Designing a small helical binder for a Bacteroides DUF4469 protein

The target is a DUF4469 domain-containing protein from Bacteroides, and the sequence used here may be a single domain of it. The binding site spans a patch of beta strands and the neighboring loops. The binder is a 66-residue minibinder that meets it with two helices and the loop between them.

Target sequence: MIEIRKIEEVWGGVDIPEITGIYDPLSGLRDGTITSQAPIVVSGYNLNRYALENIRLCLVTHAKPEQVIDIRLVYRYSEGKVVVALPELKPGEYRPAVILKGDEKKVYVLPMRWVVRGRWRR

Starting binder sequence: SQQEDFLELARRNLKEAEAGKRSNEEIELVIMHLKSQAKKAKDPEIKRGFEEIIAKLEQILKERAQ

Modelled complex:
């Protein structure tokens, strides 16, 4: 059984990762819209706070039951920018999250809401 | 369909790239997505649409490289 926690609750909680922006290259939108199976560009601070080999980057669905969806392809992982390829995602709302290896019951979510749209409007 | 929506967004992306409004990195990320979509496309017209846009974006990158 997984436990959803806020990122601020991570043990030793200094220099906590903070997302300040997201860019969806396909649509050109920066409002939290993301596209299934497409890259996203995440901007922020302390984004590489945890060594990549020690974590699982993931998304958590807003809809219940919450599902944890791994992000397996990481193109850039730096203090201020993370670029990943998204997996297949159904329309809906998602929160970025991290799981620390060694305590994989806990899913630490960041306070962002990203949306995969069902259909695009004009 | 979802792929028809992706085609429309890709055409807008191409116009922005042609106008010089997209960096090489942004264009490369879009090409990656379009190639994935082209592999999955079942409708030949949709597949051809993706492949045409990919080719144009790759040409822009080539021209920028010299």
């Amino acid at each position: 059984m997984i436990e959803i926690r806020k990122i601020e609750e991570v043990w030793g909680g200094v220099d906590i990762p903070e997302i300040t922006g997201i860019y969806d290259p396909l649509s050109g939108l920066r409002d939290g819209t993301i596209t299934s199976q497409a890259p996203i560009v995440v901007s922020g601070y302390n984004l590489n706070r945890y060594a990549l080999e020690n974590i699982r980057l993931c998304l958590v669905t807003h809809a219940k039951p919450e599902q944890v969806i791994d992000i397996r392809l990481v193109y850039r992982y730096s203090e201020g920018k993370v670029v990943v390829a998204l997996p297949e995602l159904k329309p809906g709302e998602y929160r970025p999250a991290v799981i620390l290896k060694g305590d994989e019951k806990k899913v630490y979510v960041l306070p962002m809401r990203w949306v995969v749209r069902g259909r695009w409007r004009r | 369909s979802q792929q028809e929506d992706f085609l429309e967004l890709a055409r807008r992306n191409l116009k922005e790239a042609e106008a010089g409004k997209r960096s090489n990195e942004e264009i490369e990320l879009v090409i990656m997505h379009l190639k994935s979509q082209a592999k999955k496309a079942k409708d030949p017209e949709i597949k051809r649409g993706f492949e045409e846009i990919i080719a144009k974006l790759e040409q822009i990158l080539k021209e920028r490289a010299q």

The target's strands supply Y23, P39, V41, Y75, K81 and V83, while its loops supply P25 to G28, T35 to A38, and G118 to R121. All the structures and binding outcomes described here come from computer prediction, and none has been measured. Each mutant is built on, and compared with, the best design so far, which we call the working design.

The first mutation is R22->M, in the binder's loop, where arginine hydrogen bonds to target Y23 and to the backbone of target P25. Predicted binding is weaker. The mutant cannot be placed reliably on the target, but methionine lacks arginine's hydrogen bond donors, so losing those links is a likely cause. R22 stays.

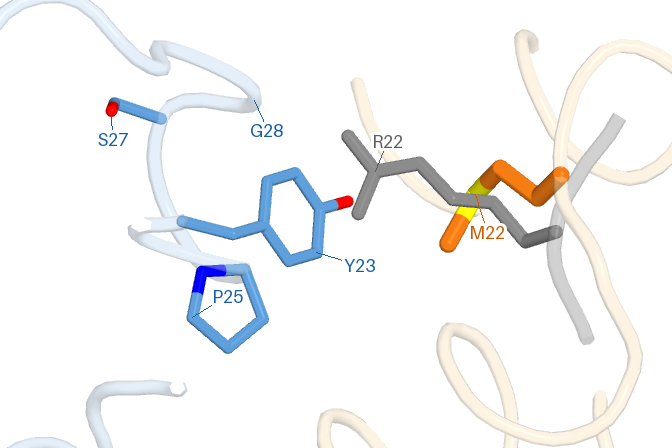
R22->M beside target Y23, P25, S27 and G28, with the old side chain in gray, the new one in orange and target residues in blue. Each close-up shows one of several predicted models, with close polar atoms joined by dashes; the discussion ignores those that don't recur across predictions.

On helix 2, K40->R replaces a lysine that hydrogen bonds to target Q37. Predicted binding is about the same. Arginine rests against that same glutamine, which suggests that either long, positive side chain can serve here. The working design keeps its lysine.

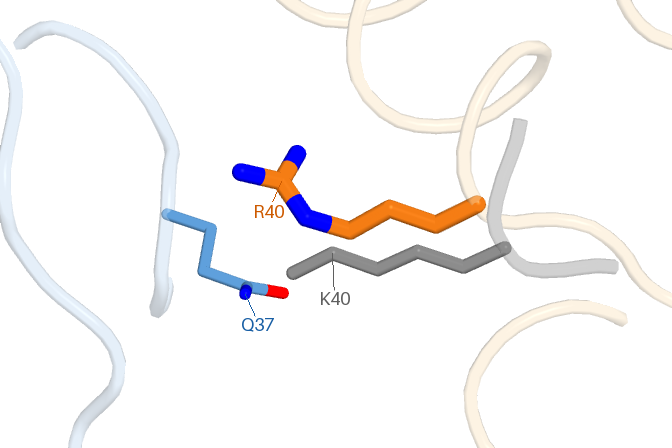
K40->R next to target Q37.

The next mutant pairs L9->Y with K40->S. Binder L9, on helix 1, lies against target L26, S27 and W120, while K40 has its bond to target Q37. Together the mutations are predicted to diminish binding, and both are dropped. No dependable bound structure emerges. Tyrosine may be too bulky for the leucine's place, or serine too short to reach Q37, but the two effects cannot be separated.

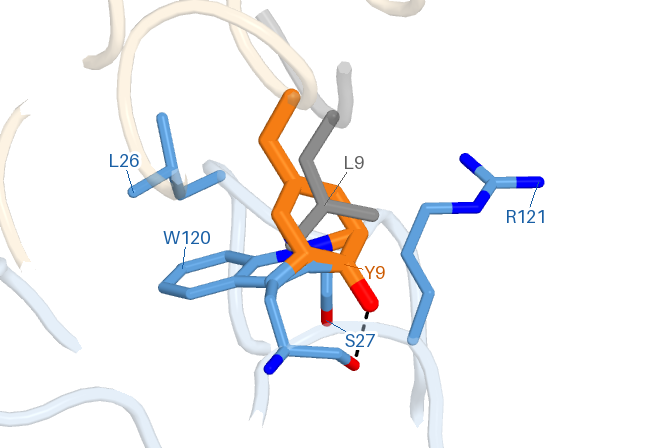
L9->Y among target L26, S27, W120 and R121.

V30->E changes a helix 2 valine that touches target P25 and L26. This is predicted to diminish binding, and the binder's position becomes uncertain. Both target side chains are nonpolar, so a glutamate would probably lose contact with water and find no partner for its charge. Valine is retained.

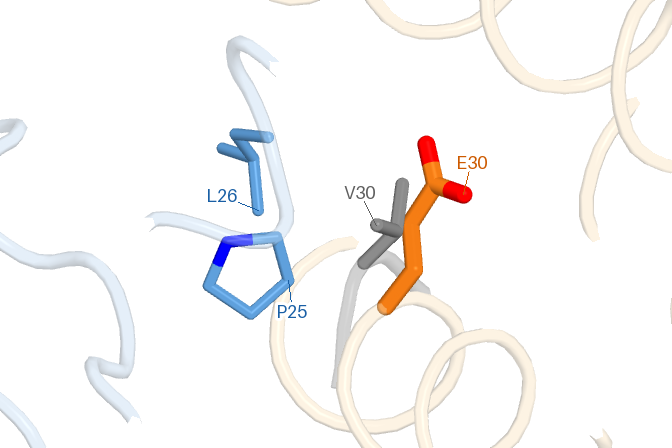
V30->E facing target P25 and L26.

E8->F and E26->S come together, one on each helix. Binder E8 has no lasting contact with the target, whereas E26 leans on target Y23 and hydrogen bonds to it. Predicted binding is much stronger, and this mutant becomes the working design. F8 lies against target R121 and R122, and S26 keeps both kinds of contact with Y23. Elsewhere, binder Q2 gains a hydrogen bond to target Q37, binder R12 gains one to the backbone of target S27, and binder H33 meets target P39. Aromatic rings pair well with arginines, and a compact serine may let the helix sit closer, so either mutation or both could be responsible.

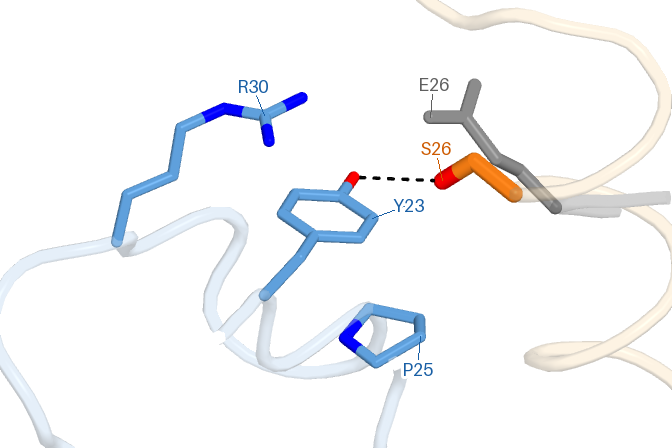
E26->S with target Y23, P25 and R30.

L9->F and R12->F add two more rings to helix 1. In the working design, L9 touches target L26 and W120, and R12 bonds to the backbone of target S27. The pair is predicted to diminish binding sharply and is set aside. There is no trustworthy model of the complex to inspect. Crowding at position 9 and the loss of a hydrogen bond donor at position 12 are both plausible causes.

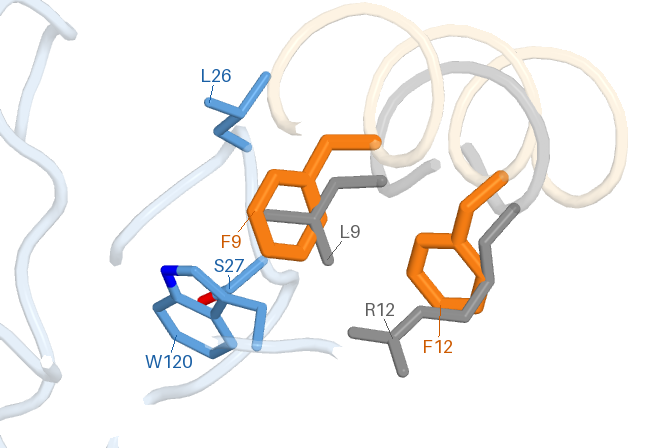
L9->F and R12->F near target L26, S27 and W120.

Another mutant combines E4->V with S26->L. Binder E4, on helix 1, has no consistent target partner at this stage, while S26 hydrogen bonds to target Y23. Predicted binding is far weaker, so neither is kept. V4 also finds no regular partner, and the new leucine touches target Y23 and P25 without the hydrogen bond. That makes position 26 the likelier cause, though this pair cannot establish it.

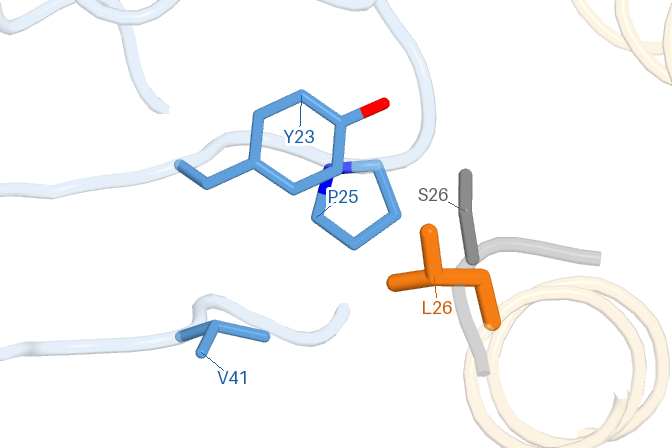
S26->L with target Y23, P25 and V41.

N13->M replaces a helix 1 asparagine that hydrogen bonds to the backbone of target L26. The prediction hardly moves. Methionine only grazes target P25 and L26, and other contacts shuffle, with binder F6 trading target T35 for Q37 and A38. The asparagine's bond appears dispensable, or else is offset by these shifts. The working design is unchanged.

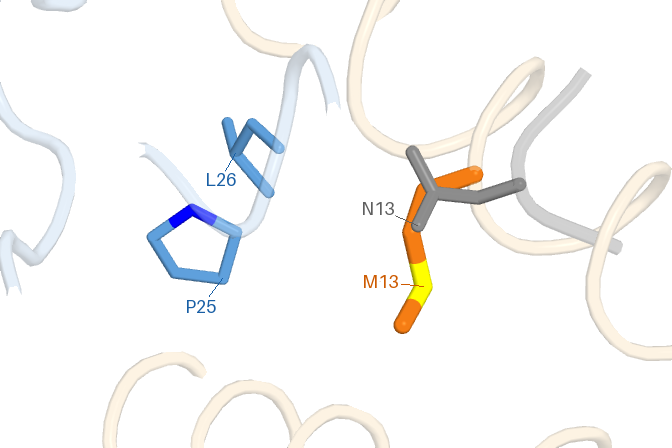
N13->M beside target P25 and L26.

F8->Y adds a hydroxyl to the binder ring that lies against target R121 and R122. Predicted binding holds steady. Tyrosine touches target W120 and R122, suggesting that this stretch accepts either ring and has little use for the hydroxyl. F8 remains.

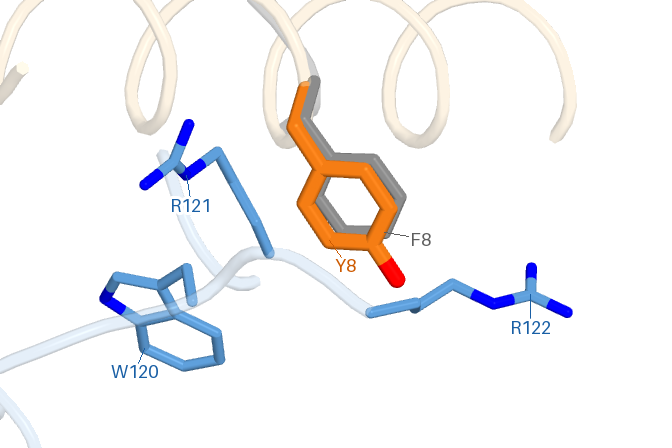
F8->Y alongside target W120, R121 and R122.

S26->F changes only the binder serine that bonds to target Y23. The result is much weaker predicted binding. Phenylalanine reaches target Y23, P25 and V41, but the serine's hydrogen bond is gone, as is the one from binder R22 to the backbone of target P25. As with leucine, a large nonpolar group seems to disrupt a polar arrangement that is worth more than the added surface contact. Serine stays.

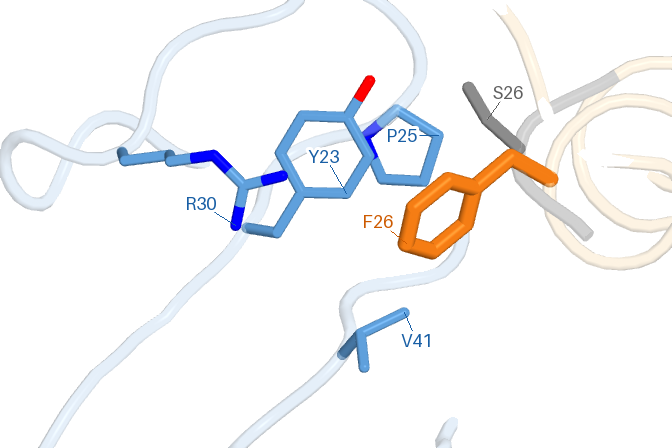
S26->F among target Y23, P25, R30 and V41.

R12->K keeps the positive charge on the binder residue that bonds to the backbone of target S27. Predicted binding is essentially unchanged. Lysine makes no persistent contact with the target, so the arginine's bond probably contributes little. The mutation is not carried forward.

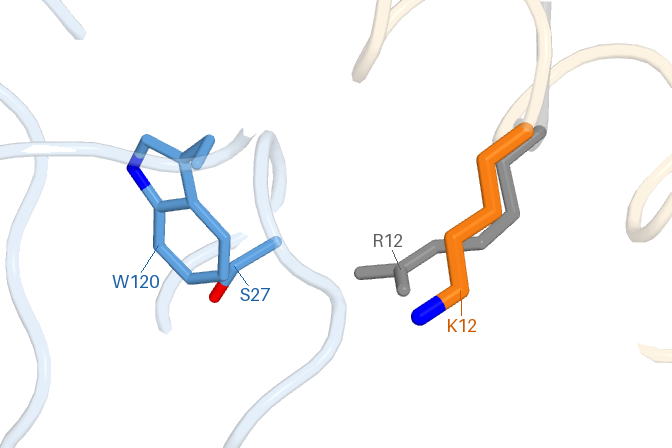
R12->K near target S27 and W120.

Next, D5->S is combined with F8->Y on helix 1. Binder D5 rests on target W120, and F8 on target R121 and R122. This mutant is predicted to bind about as well as the working design, which stays as it is. Serine still touches W120 and hydrogen bonds to its backbone, while tyrosine again meets W120 and R122. A negative charge at position 5 therefore looks optional.

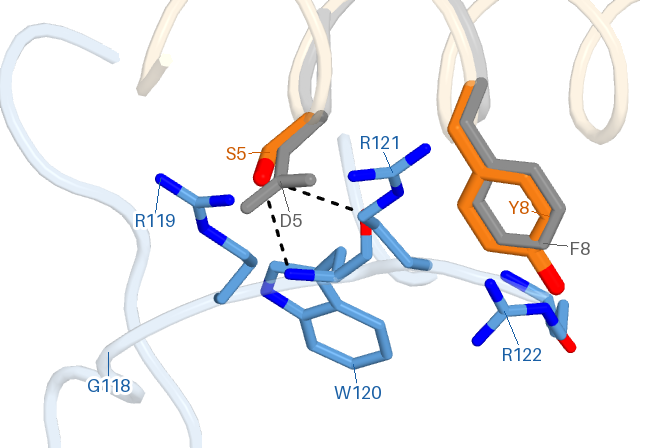
D5->S and F8->Y along target G118 to R122.

L9->Y and L29->W enlarge a leucine on each helix. Binder L9 contacts target L26 and W120, and L29 sits against target P25, P39 and V83. Predicted binding falls steeply, and both leucines are retained. Y9 touches target L26, S27 and W120, while W29 gives up P39 and reaches V41 and Y75. Binder Q2 and R12 lose their hydrogen bonds to the target, and F8 loses target R121. The larger rings may lever the binder out of position, though neither can be blamed alone.

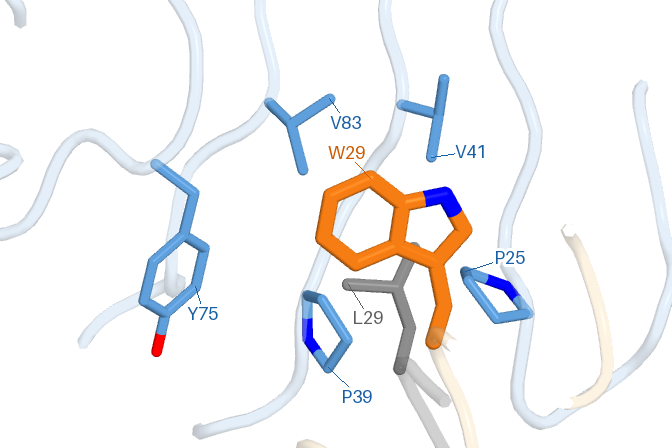
L29->W with target P25, P39, V41, Y75 and V83.

S36->K lengthens a serine on binder helix 2 that has no regular contact with the target. It is predicted to boost binding and joins the working design. The lysine only brushes target Q37, L73, Y75 and A85, so the contacts do not readily explain the gain. One possibility is that lysine, which favors helices more than serine does, steadies the binder itself.

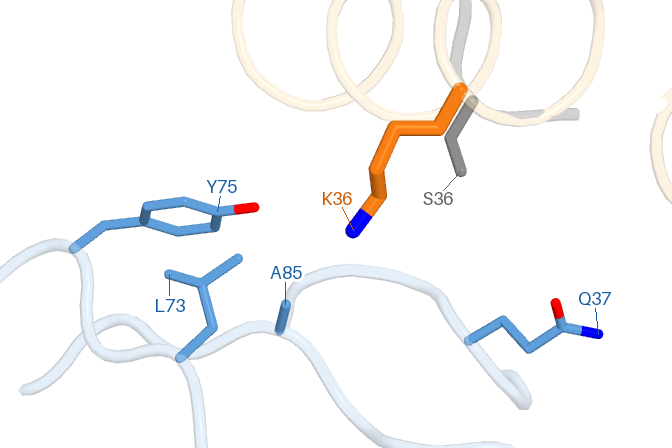
Binder S36->K near target Q37, L73, Y75 and A85.

N13->A trims the binder asparagine that now hydrogen bonds to the backbone of target P25 and L26. Predicted binding is stronger, and the alanine is carried forward. It makes only glancing contact with target L26, while binder M32 gains contact with target P39. Since methionine made no difference here, removing the polar group is probably not the whole explanation. Alanine's small size and preference for helices may help the binder settle against the loop.

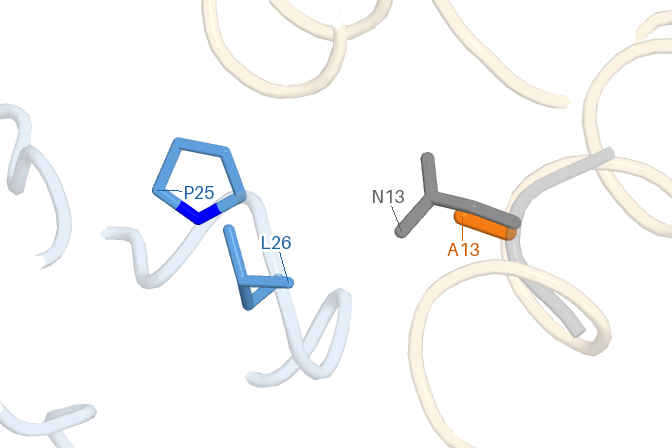
N13->A beside target P25 and L26.

L9->F is now made alone, replacing the leucine that lies against target L26, S27 and W120. It is predicted to diminish binding greatly. Phenylalanine touches the same residues, but binder F8 shifts from target W120 toward R122, binder E4 loses a salt bridge it has formed with target R121, and binder H33 no longer presses against target Q37. The ring seems to fit only by displacing its neighbors, which agrees with the earlier mutants carrying an aromatic residue here. L9 stays.

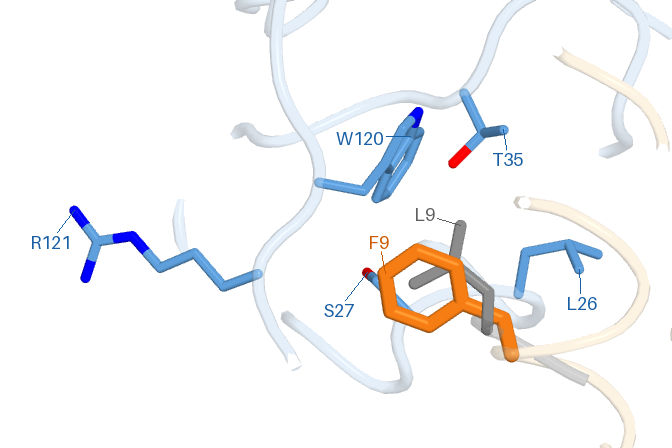
L9->F among target L26, S27, T35, W120 and R121.

Q2->N is paired with L29->D. Binder Q2 hydrogen bonds to target S36 and Q37, and L29 covers target P25, P39 and V83. Predicted binding is much weaker, and the pair is discarded. N2 keeps only the bond to Q37, and D29 touches only P25. Farther along helix 2, M32 loses target P39 and K40 loses its bond to target Q37. Placing a charge on a nonpolar patch is the likelier problem, although the two mutations are not tested apart.

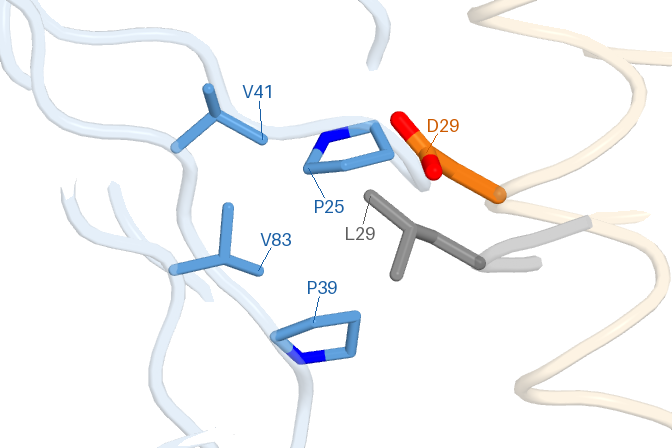
L29->D facing target P25, P39, V41 and V83.

R22->H and E25->D shorten two charged binder residues. R22 bonds to the backbone of target P25, and E25, on helix 2, forms a salt bridge with target K81. The combination is predicted to diminish binding by a wide margin and is not kept. H22 bonds to target Y23 instead, and D25 has no stable partner despite its unchanged charge. Reach may matter at either position or both.

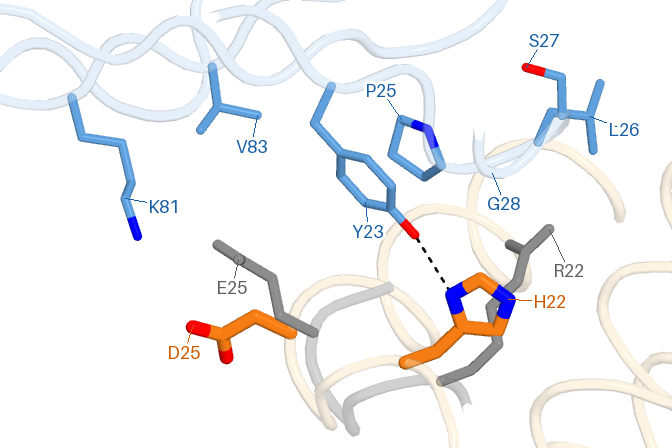
R22->H and E25->D with target residues including Y23, P25 and K81.

Q2->M replaces the helix 1 glutamine that hydrogen bonds to target S36 and Q37. There is little change in predicted binding. Methionine lies against target S36 without either bond, suggesting that these bonds add little or that the new contact makes up for them. The working design keeps Q2.

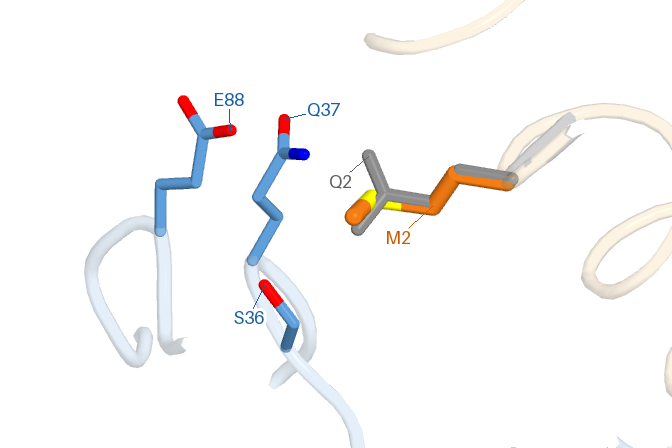
Q2->M near target S36, Q37 and E88.

The best design in the series carries E8->F, N13->A, E26->S and S36->K, and its predicted binding is far stronger than that of the starting design. Its interface is modelled with confidence.

Final binder sequence: SQQEDFLFLARRALKEAEAGKRSNESIELVIMHLKKQAKKAKDPEIKRGFEEIIAKLEQILKERAQ

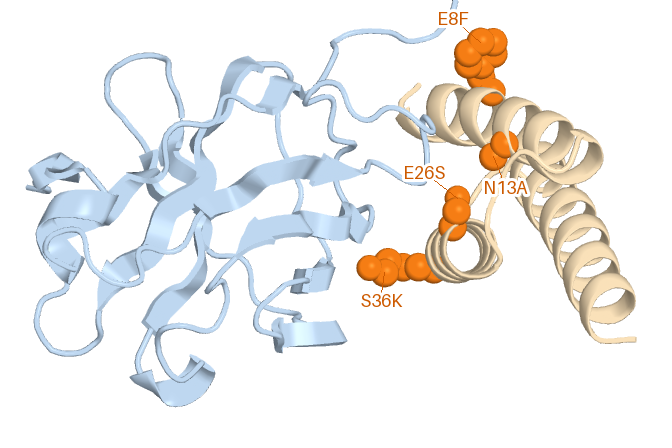
The final complex, with the target in pale blue, the binder in pale orange and the side chains that differ from the start as orange spheres.

Against this target, the predictions favor a nonpolar center built from moderately sized side chains. Binder L9 fits against target L26, S27 and W120, binder L29 covers target P25, P39 and V83, and binder V30 meets target P25. Binder M32 and H33 extend this surface toward target Y75 and the Q37 to P39 stretch, although neither is varied here. Beside the center, the preferred polar residues are a small hydrogen bonding serine at 26 for target Y23, an arginine at 22 for the backbone of target P25, and a glutamate at 25 long enough to reach target K81.

Around these, the predictions favor alanine at binder position 13, lysine at 36, and phenylalanine or tyrosine at 8 facing target W120 to R122, with the caveat that the gain at 8 is seen only together with serine at 26. Binder positions 2, 5, 12 and 40 each accept at least one substitute with little predicted effect. The choices to avoid are those found in mutants with weaker predicted binding: aromatic rings at 9 or 29, negative charges at 29 or 30, bulky nonpolar groups at 26, and replacements at 22 and 25 that give up their polar links to the target.